# Engineering an antibody Fv against a DUF2188 protein

The target was a DUF2188 domain-containing protein from Caulobacterales: MPTYRAYRLDADREFRSGVWIDARNDLDAVQRAEELCDPATPFVEVRKADRVIDEVDCEEVAEEKPSVSRSGSRGVA

The starting Fv, numbered sequentially along each chain, was: VH: QVQLVQSGAEVKKPGASVKVSCKASGYTFTSFLMHWVRQAPGQGLEWMGWIFPSDGETNFAQIFQGRVTLTRDTSISTAYMDLNRLKSDDTAVYYCARNKPLRPGISTDGMDVWGAGTTVTVSS VL: DIQMTQSPSSLSASVGDRVTITCQASQDVYDSLNWYQQQPGKAPKLLIYDATSLQTGVPSRFSGSGSGTDFTFTISSLQPEDIGTYYCQQTSSGYTFGGGTKLEIK

All structures and binding changes described here were computed predictions, not measurements.

## The heavy CDR2 and light CDR1 contacts

The first mutant, heavy F52L + light Y30I, replaced two aromatic rings with aliphatic side chains. Heavy Phe52 had rested against target Thr3 and Asp22, and light Tyr30 against target Phe15 and Arg16. Computed binding went down sharply. Light Ile30 kept both partners, but heavy Leu52 reached only Thr3, and heavy Ser54 lost its hydrogen bond to the backbone of target Met1. The smaller side chains may have covered the surface less well, though neither was tested alone.

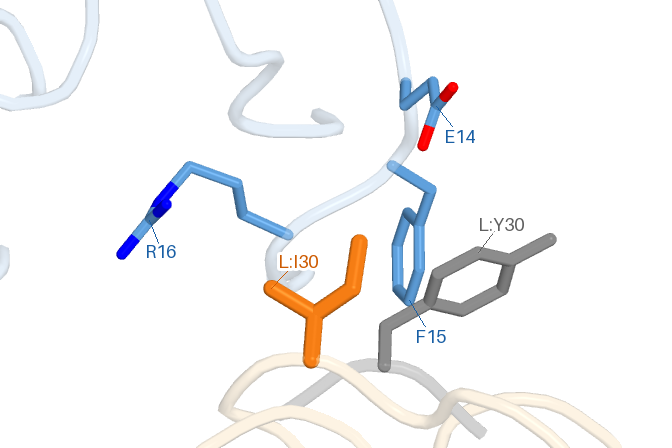
Light Y30I beside target Phe15 and Arg16, with the old side chain gray, the new one orange and target residues blue. Dashes in these pictures mark polar contacts in a single prediction; a bond that most other predictions lack is treated as absent in the text.

Heavy S107Y + light D31G altered two residues that paired backbone to backbone with the target: heavy Ser107 with Trp20, and light Asp31 with Arg16, to which it also made a salt bridge. The mutant was a far poorer predicted binder and could not be placed reliably on the target. Glycine cannot form the salt bridge and makes a loop more flexible, either of which could have contributed.

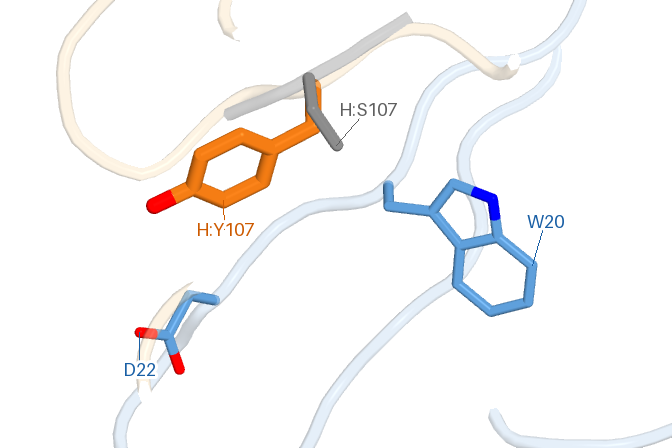
Heavy S107Y near target Trp20 and Asp22.

## Heavy CDR3 and its surroundings

Next came heavy D55H + E57T + I106Y + T108Q. Of the old residues, only Ile106 had made substantial contact, against target Val19 and Arg32. The combination was expected to reduce affinity greatly, and its binding geometry was uncertain. A tyrosine might have been too bulky for the isoleucine's site, but the other mutations could also have been responsible.

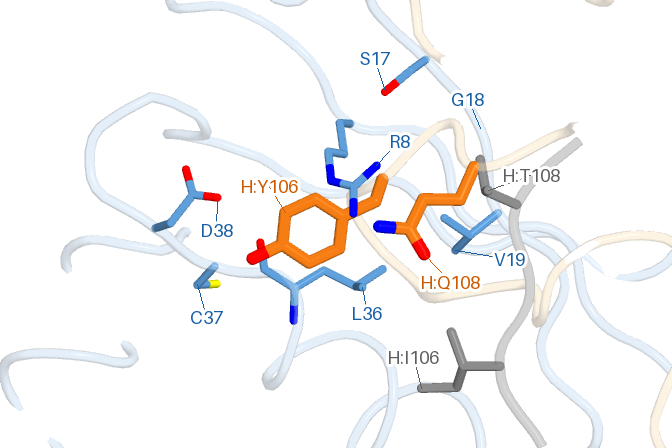
Heavy I106Y + T108Q superimposed on the parent's pose, near target Gly18, Val19 and Leu36.

Heavy D109Y removed a carboxylate that had formed a salt bridge with target Arg5 and a hydrogen bond with target Trp20. This mutation alone sent computed binding steeply down, leaving no dependable model of the complex. The site probably called for a compact, negatively charged group, which a large neutral ring could not imitate.

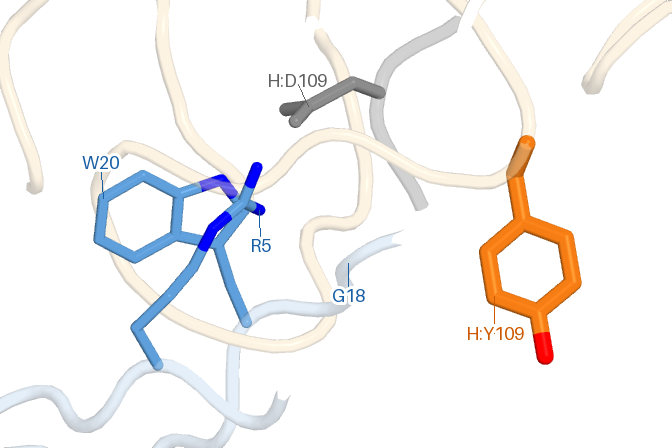
Heavy D109Y overlaid on the parent's pose, with target Arg5 and Trp20.

In heavy P104M + light S92H, the proline's backbone had been hydrogen-bonded to target Arg32, while the serine had only grazed target Phe15. The result was a much poorer predicted binder. The Fv sat differently, with light His92 hydrogen-bonding to and lying against target Tyr7 and Arg47, and heavy Met104 making no consistent contact. Losing the rigid proline may have reshaped the loop, and the new contacts apparently did not compensate.

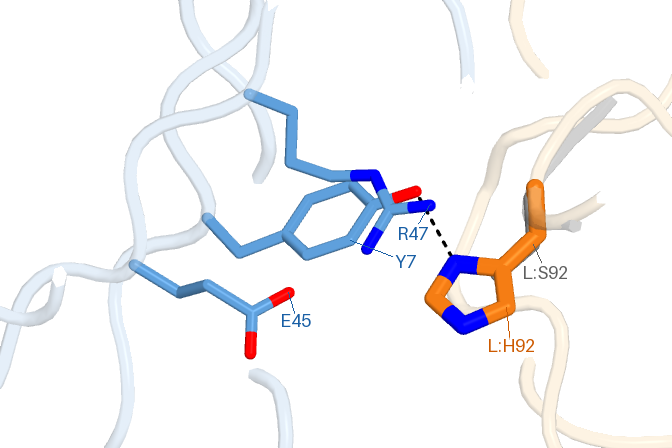
Light S92H near target Tyr7 and Arg47, with the parent superimposed on the mutant's pose.

Heavy L33F + W50R + S107V + light S92D changed much of the setting of target Trp20. Heavy Leu33 and Trp50 had packed against it and heavy Ser107 had bonded to its backbone, while light Ser92 lay at the margin by target Phe15. Computed binding fell a long way, and no clear pose emerged. Putting a charged arginine into this nonpolar cluster was one plausible cause among several.

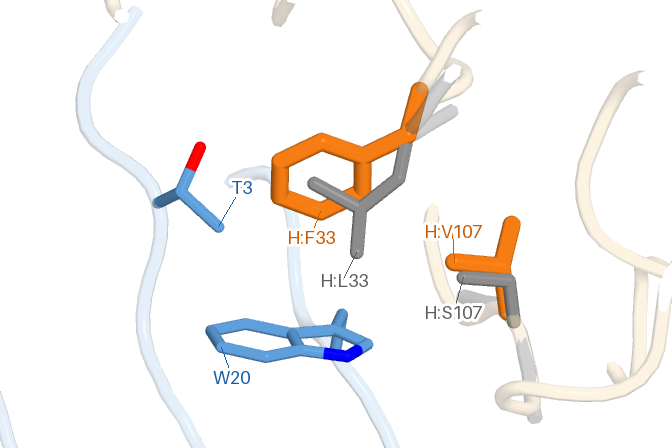
Heavy S107V + L33F with target Thr3 and Trp20.

Heavy E57D + I106L shortened a glutamate that had brushed target Thr3 and reshaped the side chain lying on target Val19 and Arg32. Computed binding was essentially unchanged, so the starting Fv remained the parent. Heavy Leu106 added contacts with target Ile21 and Glu35, and heavy Asp57 met target Met1. Elsewhere, heavy Leu102 reached target Val19 and light Ser32 bonded to target Arg16, while heavy Ser54 lost its bond to Met1. More contacts did not amount to a better prediction.

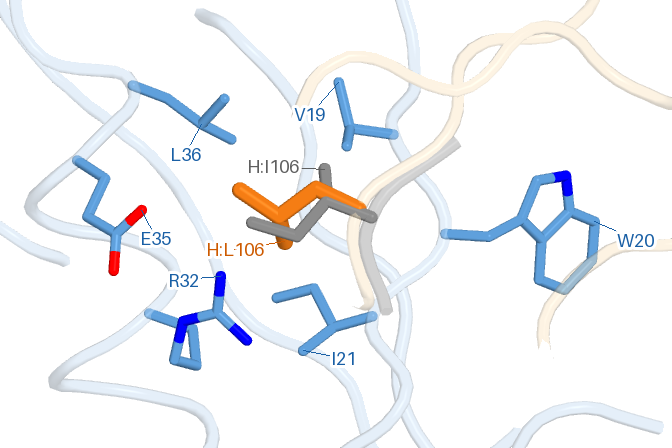
Heavy I106L among target Val19, Ile21, Arg32 and Glu35.

## The light-chain loops and heavy CDR2

Light D31E lengthened, by one methylene, the acid that held target Arg16 through a salt bridge and a backbone hydrogen bond. The mutant was a better predicted binder and became the parent. Light Glu31 retained both interactions and also lay against Arg16, while light Asp50 gained contact with target Ser17. The extra reach probably allowed closer packing without sacrificing the charge pair.

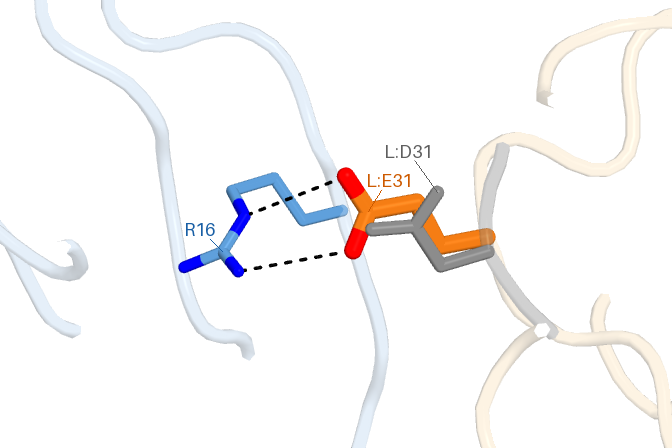
Light D31E beside target Arg16.

Heavy F52E put an acid in place of the ring that contacted target Thr3 and Asp22. It was expected to reduce affinity severely, and the complex could not be modelled with confidence. Lost nonpolar packing and repulsion from target Asp22 were both likely reasons.

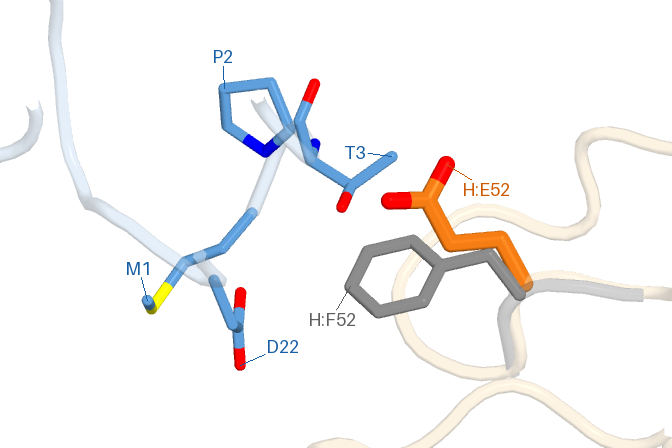
Heavy F52E laid over the parent's pose, near target Thr3 and Asp22.

Light D50Y replaced an aspartate that paired with target Arg8 and touched target Ser17. Computed binding dropped markedly. The tyrosine still touched Ser17 and added a hydrogen bond to the backbone of target Gly18, but the Arg8 salt bridge disappeared, as did one between heavy Arg103 and target Glu35. A neutral hydrogen bond seemed a poor exchange for these charge pairs.

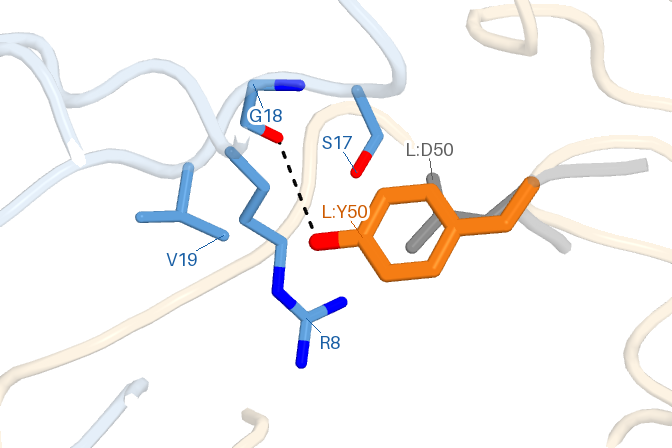
Light D50Y with target Arg8, Ser17 and Gly18.

In heavy D55V + light Y30H, the aspartate had only skirted target Met1 and Pro2, whereas the tyrosine had rested on target Phe15 and Arg16. Computed binding went up, and both mutations were carried forward. Heavy Val55 packed against Met1, and light His30 kept the tyrosine's partners while hydrogen-bonding to the Phe15 backbone. Heavy Ser31 and Phe52 gained packing with target Asp22 and Trp20, respectively, although heavy Ser54 lost its bond to Met1 and light Asp50 left target Ser17. A nonpolar neighbor for methionine and a ring able to bond to the backbone could each have helped.

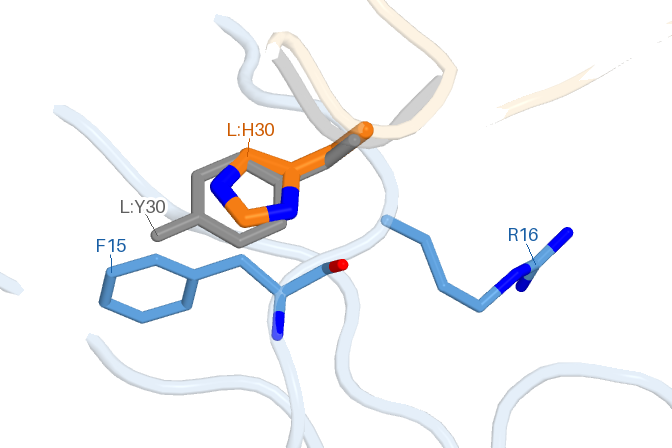
Light Y30H against target Phe15 and Arg16.

Heavy F52Q + V55D + light E31G + Q55E followed. Heavy Phe52 had contacted target Thr3, Trp20 and Asp22, heavy Val55 target Met1, and light Glu31 target Arg16; light Gln55 had no regular partner. This mutant was a poorer predicted binder. Heavy Gln52 held only Thr3, with a new hydrogen bond, neither new acid engaged the target steadily, and heavy Ser31 let go of Asp22. Light Gly31 kept just the backbone bond to Arg16. The decline probably reflected lost side-chain contacts at several sites.

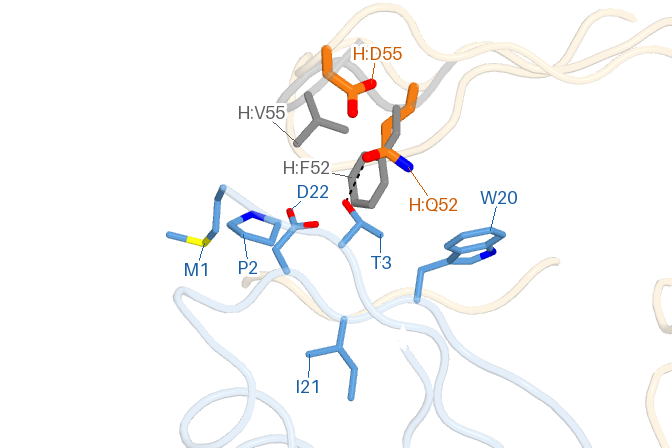
Heavy F52Q + V55D near target Met1, Thr3, Trp20 and Asp22.

## The loops along the target's Trp20 strand and helix

Heavy L33Q + G105H + S107Y + light S32E changed residues lining the target's strand. Heavy Leu33 had leaned on target Trp20, heavy Gly105 and Ser107 had paired with the backbones of target Asp22 and Trp20, and light Ser32 had made only glancing contact with target Arg16 to Gly18. The set was expected to enhance affinity, and the mutant became the parent.

Both backbone pairings survived. Heavy His105 added packing and hydrogen bonds with target Asp22 and Arg32, and heavy Ile106 reached target Leu36. Light Glu32 formed a salt bridge with target Arg5, touched Ser17 and bonded to the Gly18 backbone. These gains plausibly outweighed the faint contact of heavy Gln33 with Trp20 and the withdrawal of heavy Ser31 and Phe52 from Asp22, though no mutation could be credited individually. Heavy S107Y had earlier accompanied a large loss, which now appeared to have depended on light D31G or on the surrounding sequence.

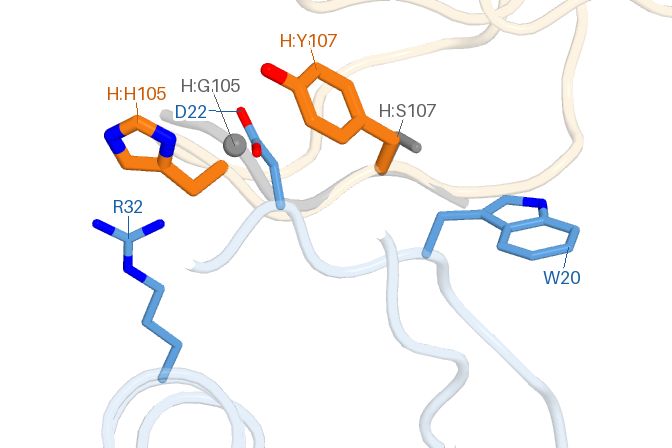
Heavy G105H + S107Y alongside target Trp20, Asp22 and Arg32.

Heavy R103F + Y107F replaced an arginine that held target Glu35 by a salt bridge, packing and a hydrogen bond, and removed the hydroxyl from the tyrosine paired with target Trp20. Computed binding stayed about level, and the parent was retained. Heavy Phe103 still lay against Glu35, and heavy Phe107 kept the backbone bond while joining heavy Gln33 in packing against Trp20. Heavy Ile106 traded target Leu36 for Arg32. Either the salt bridge contributed little or the new packing offset its loss.

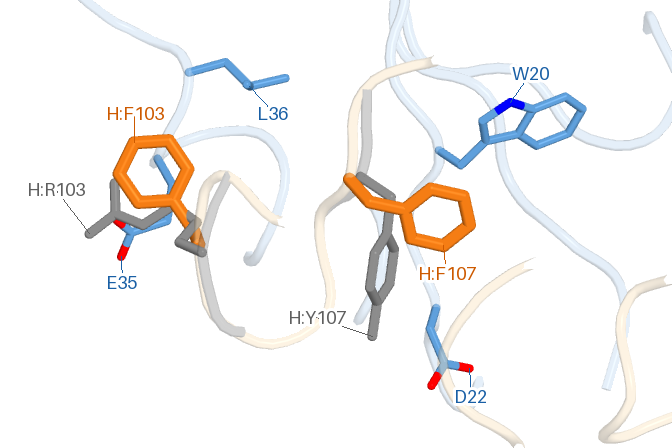
Heavy R103F + Y107F with target Trp20 and Glu35.

Heavy Y107F recurred in heavy R103Q + I106V + Y107F + light D50Q. Besides the residues facing target Glu35 and Trp20, this changed heavy Ile106, seated on target Val19, Glu35 and Leu36, and light Asp50, the partner of target Arg8. The mutant was a far poorer predicted binder, with no trustworthy pose. Since the preceding mutant had tolerated heavy Phe107 and the loss of heavy Arg103, suspicion fell mainly on the smaller valine and the neutralized aspartate.

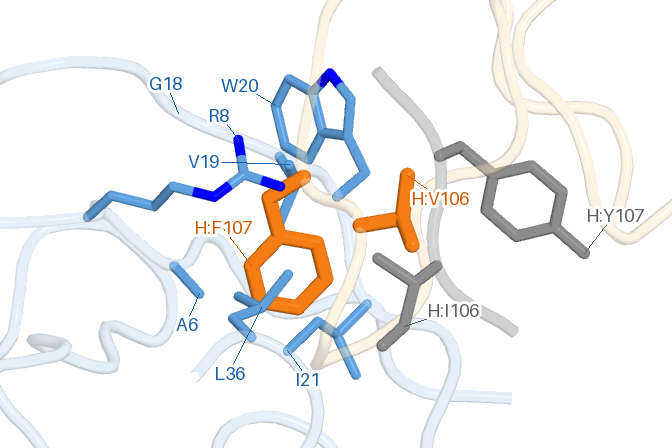
Heavy I106V + Y107F placed on the parent's pose, near target Val19, Trp20 and Leu36.

Heavy Y107K altered only the residue whose backbone bonded to target Trp20. Computed binding went down drastically, and the Fv had no well-defined placement. The backbone contact did not explain this, because lysine could make it too. A positive charge may have been unwelcome near the target's Arg8 and Arg16.

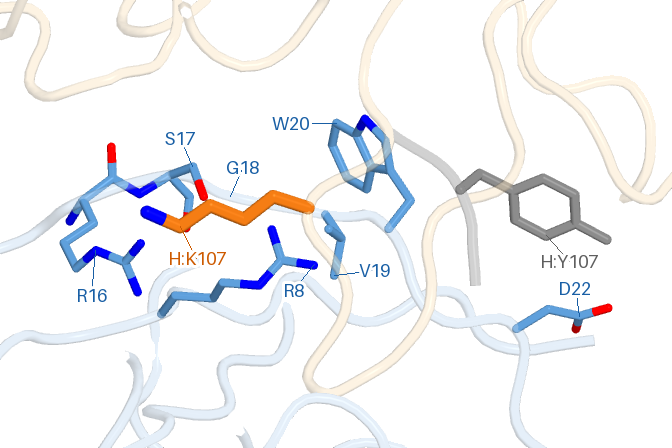
Heavy Y107K superimposed on the parent's pose, with target Arg8, Arg16 and Trp20.

In heavy F52M + Y107E + T108R + light D50E, heavy Phe52 had covered target Thr3 and Trp20, heavy Tyr107 had paired with Trp20, heavy Thr108 had skimmed target Gly18 and Val19, and light Asp50 had bridged to target Arg8. These mutations were expected to reduce affinity greatly. Without a reliable structure the cause remained open, although the lost rings and the new charges in heavy CDR3 were candidates.

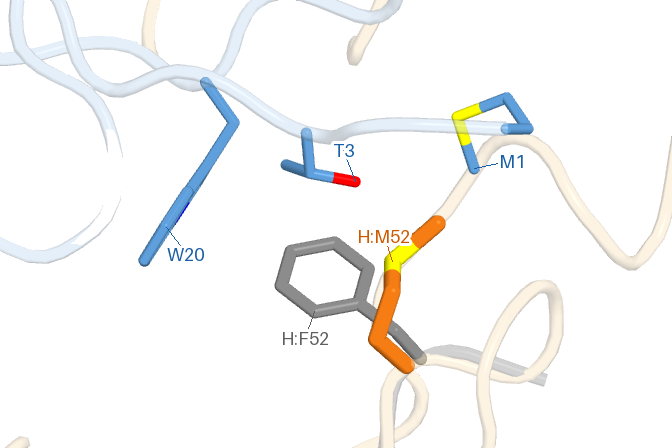
Heavy F52M overlaid on the parent's pose, beside target Met1, Thr3 and Trp20.

## The interface as a whole

The best design carried heavy L33Q + D55V + G105H + S107Y and light Y30H + D31E + S32E. It was a far better predicted binder than the starting Fv, and its interface was modelled with confidence.

Its sequence was: VH: QVQLVQSGAEVKKPGASVKVSCKASGYTFTSFQMHWVRQAPGQGLEWMGWIFPSVGETNFAQIFQGRVTLTRDTSISTAYMDLNRLKSDDTAVYYCARNKPLRPHIYTDGMDVWGAGTTVTVSS VL: DIQMTQSPSSLSASVGDRVTITCQASQDVHEELNWYQQQPGKAPKLLIYDATSLQTGVPSRFSGSGSGTDFTFTISSLQPEDIGTYYCQQTSSGYTFGGGTKLEIK

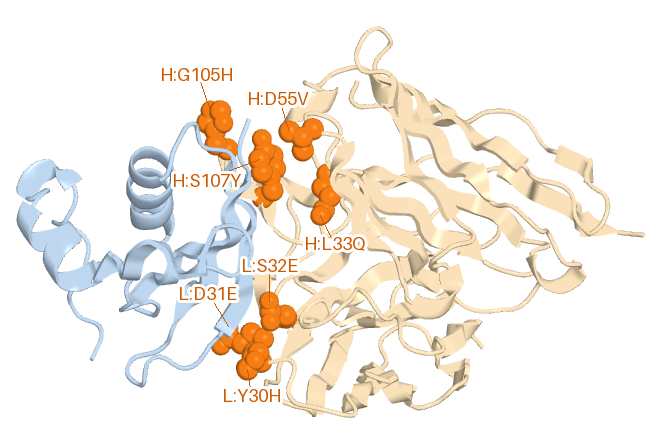
The whole final complex, with the target pale blue, the Fv pale orange and side chains that differ from the start as orange spheres.

The predictions favored a heavy CDR3 that paired with the target's strand, through the backbones of heavy 105 and 107 at target Asp22 and Trp20. Histidine suited heavy 105, where it also reached target Arg32, and an uncharged ring suited heavy 107. Isoleucine or leucine at heavy 106 covered target Val19 and the helix. Aromatic heavy Trp50 and Phe52 packed against target Trp20, whereas heavy 103, facing target Glu35, appeared to accept arginine or phenylalanine.

They also favored acids opposite the target's arginines: heavy Asp109 and light Glu32 at Arg5, light Asp50 at Arg8, and light Glu31, in preference to aspartate, at Arg16. A ring at light 30, histidine in the best design, covered target Phe15 and Arg16.

The clearest things to avoid, each tested alone, were tyrosine in place of heavy Asp109 or light Asp50, glutamate at heavy 52 and lysine at heavy 107. Computed binding also fell in every mutant that lost heavy Trp50, Phe52 or Pro104, or carried glycine at light 31, although most of that evidence came from combined mutations.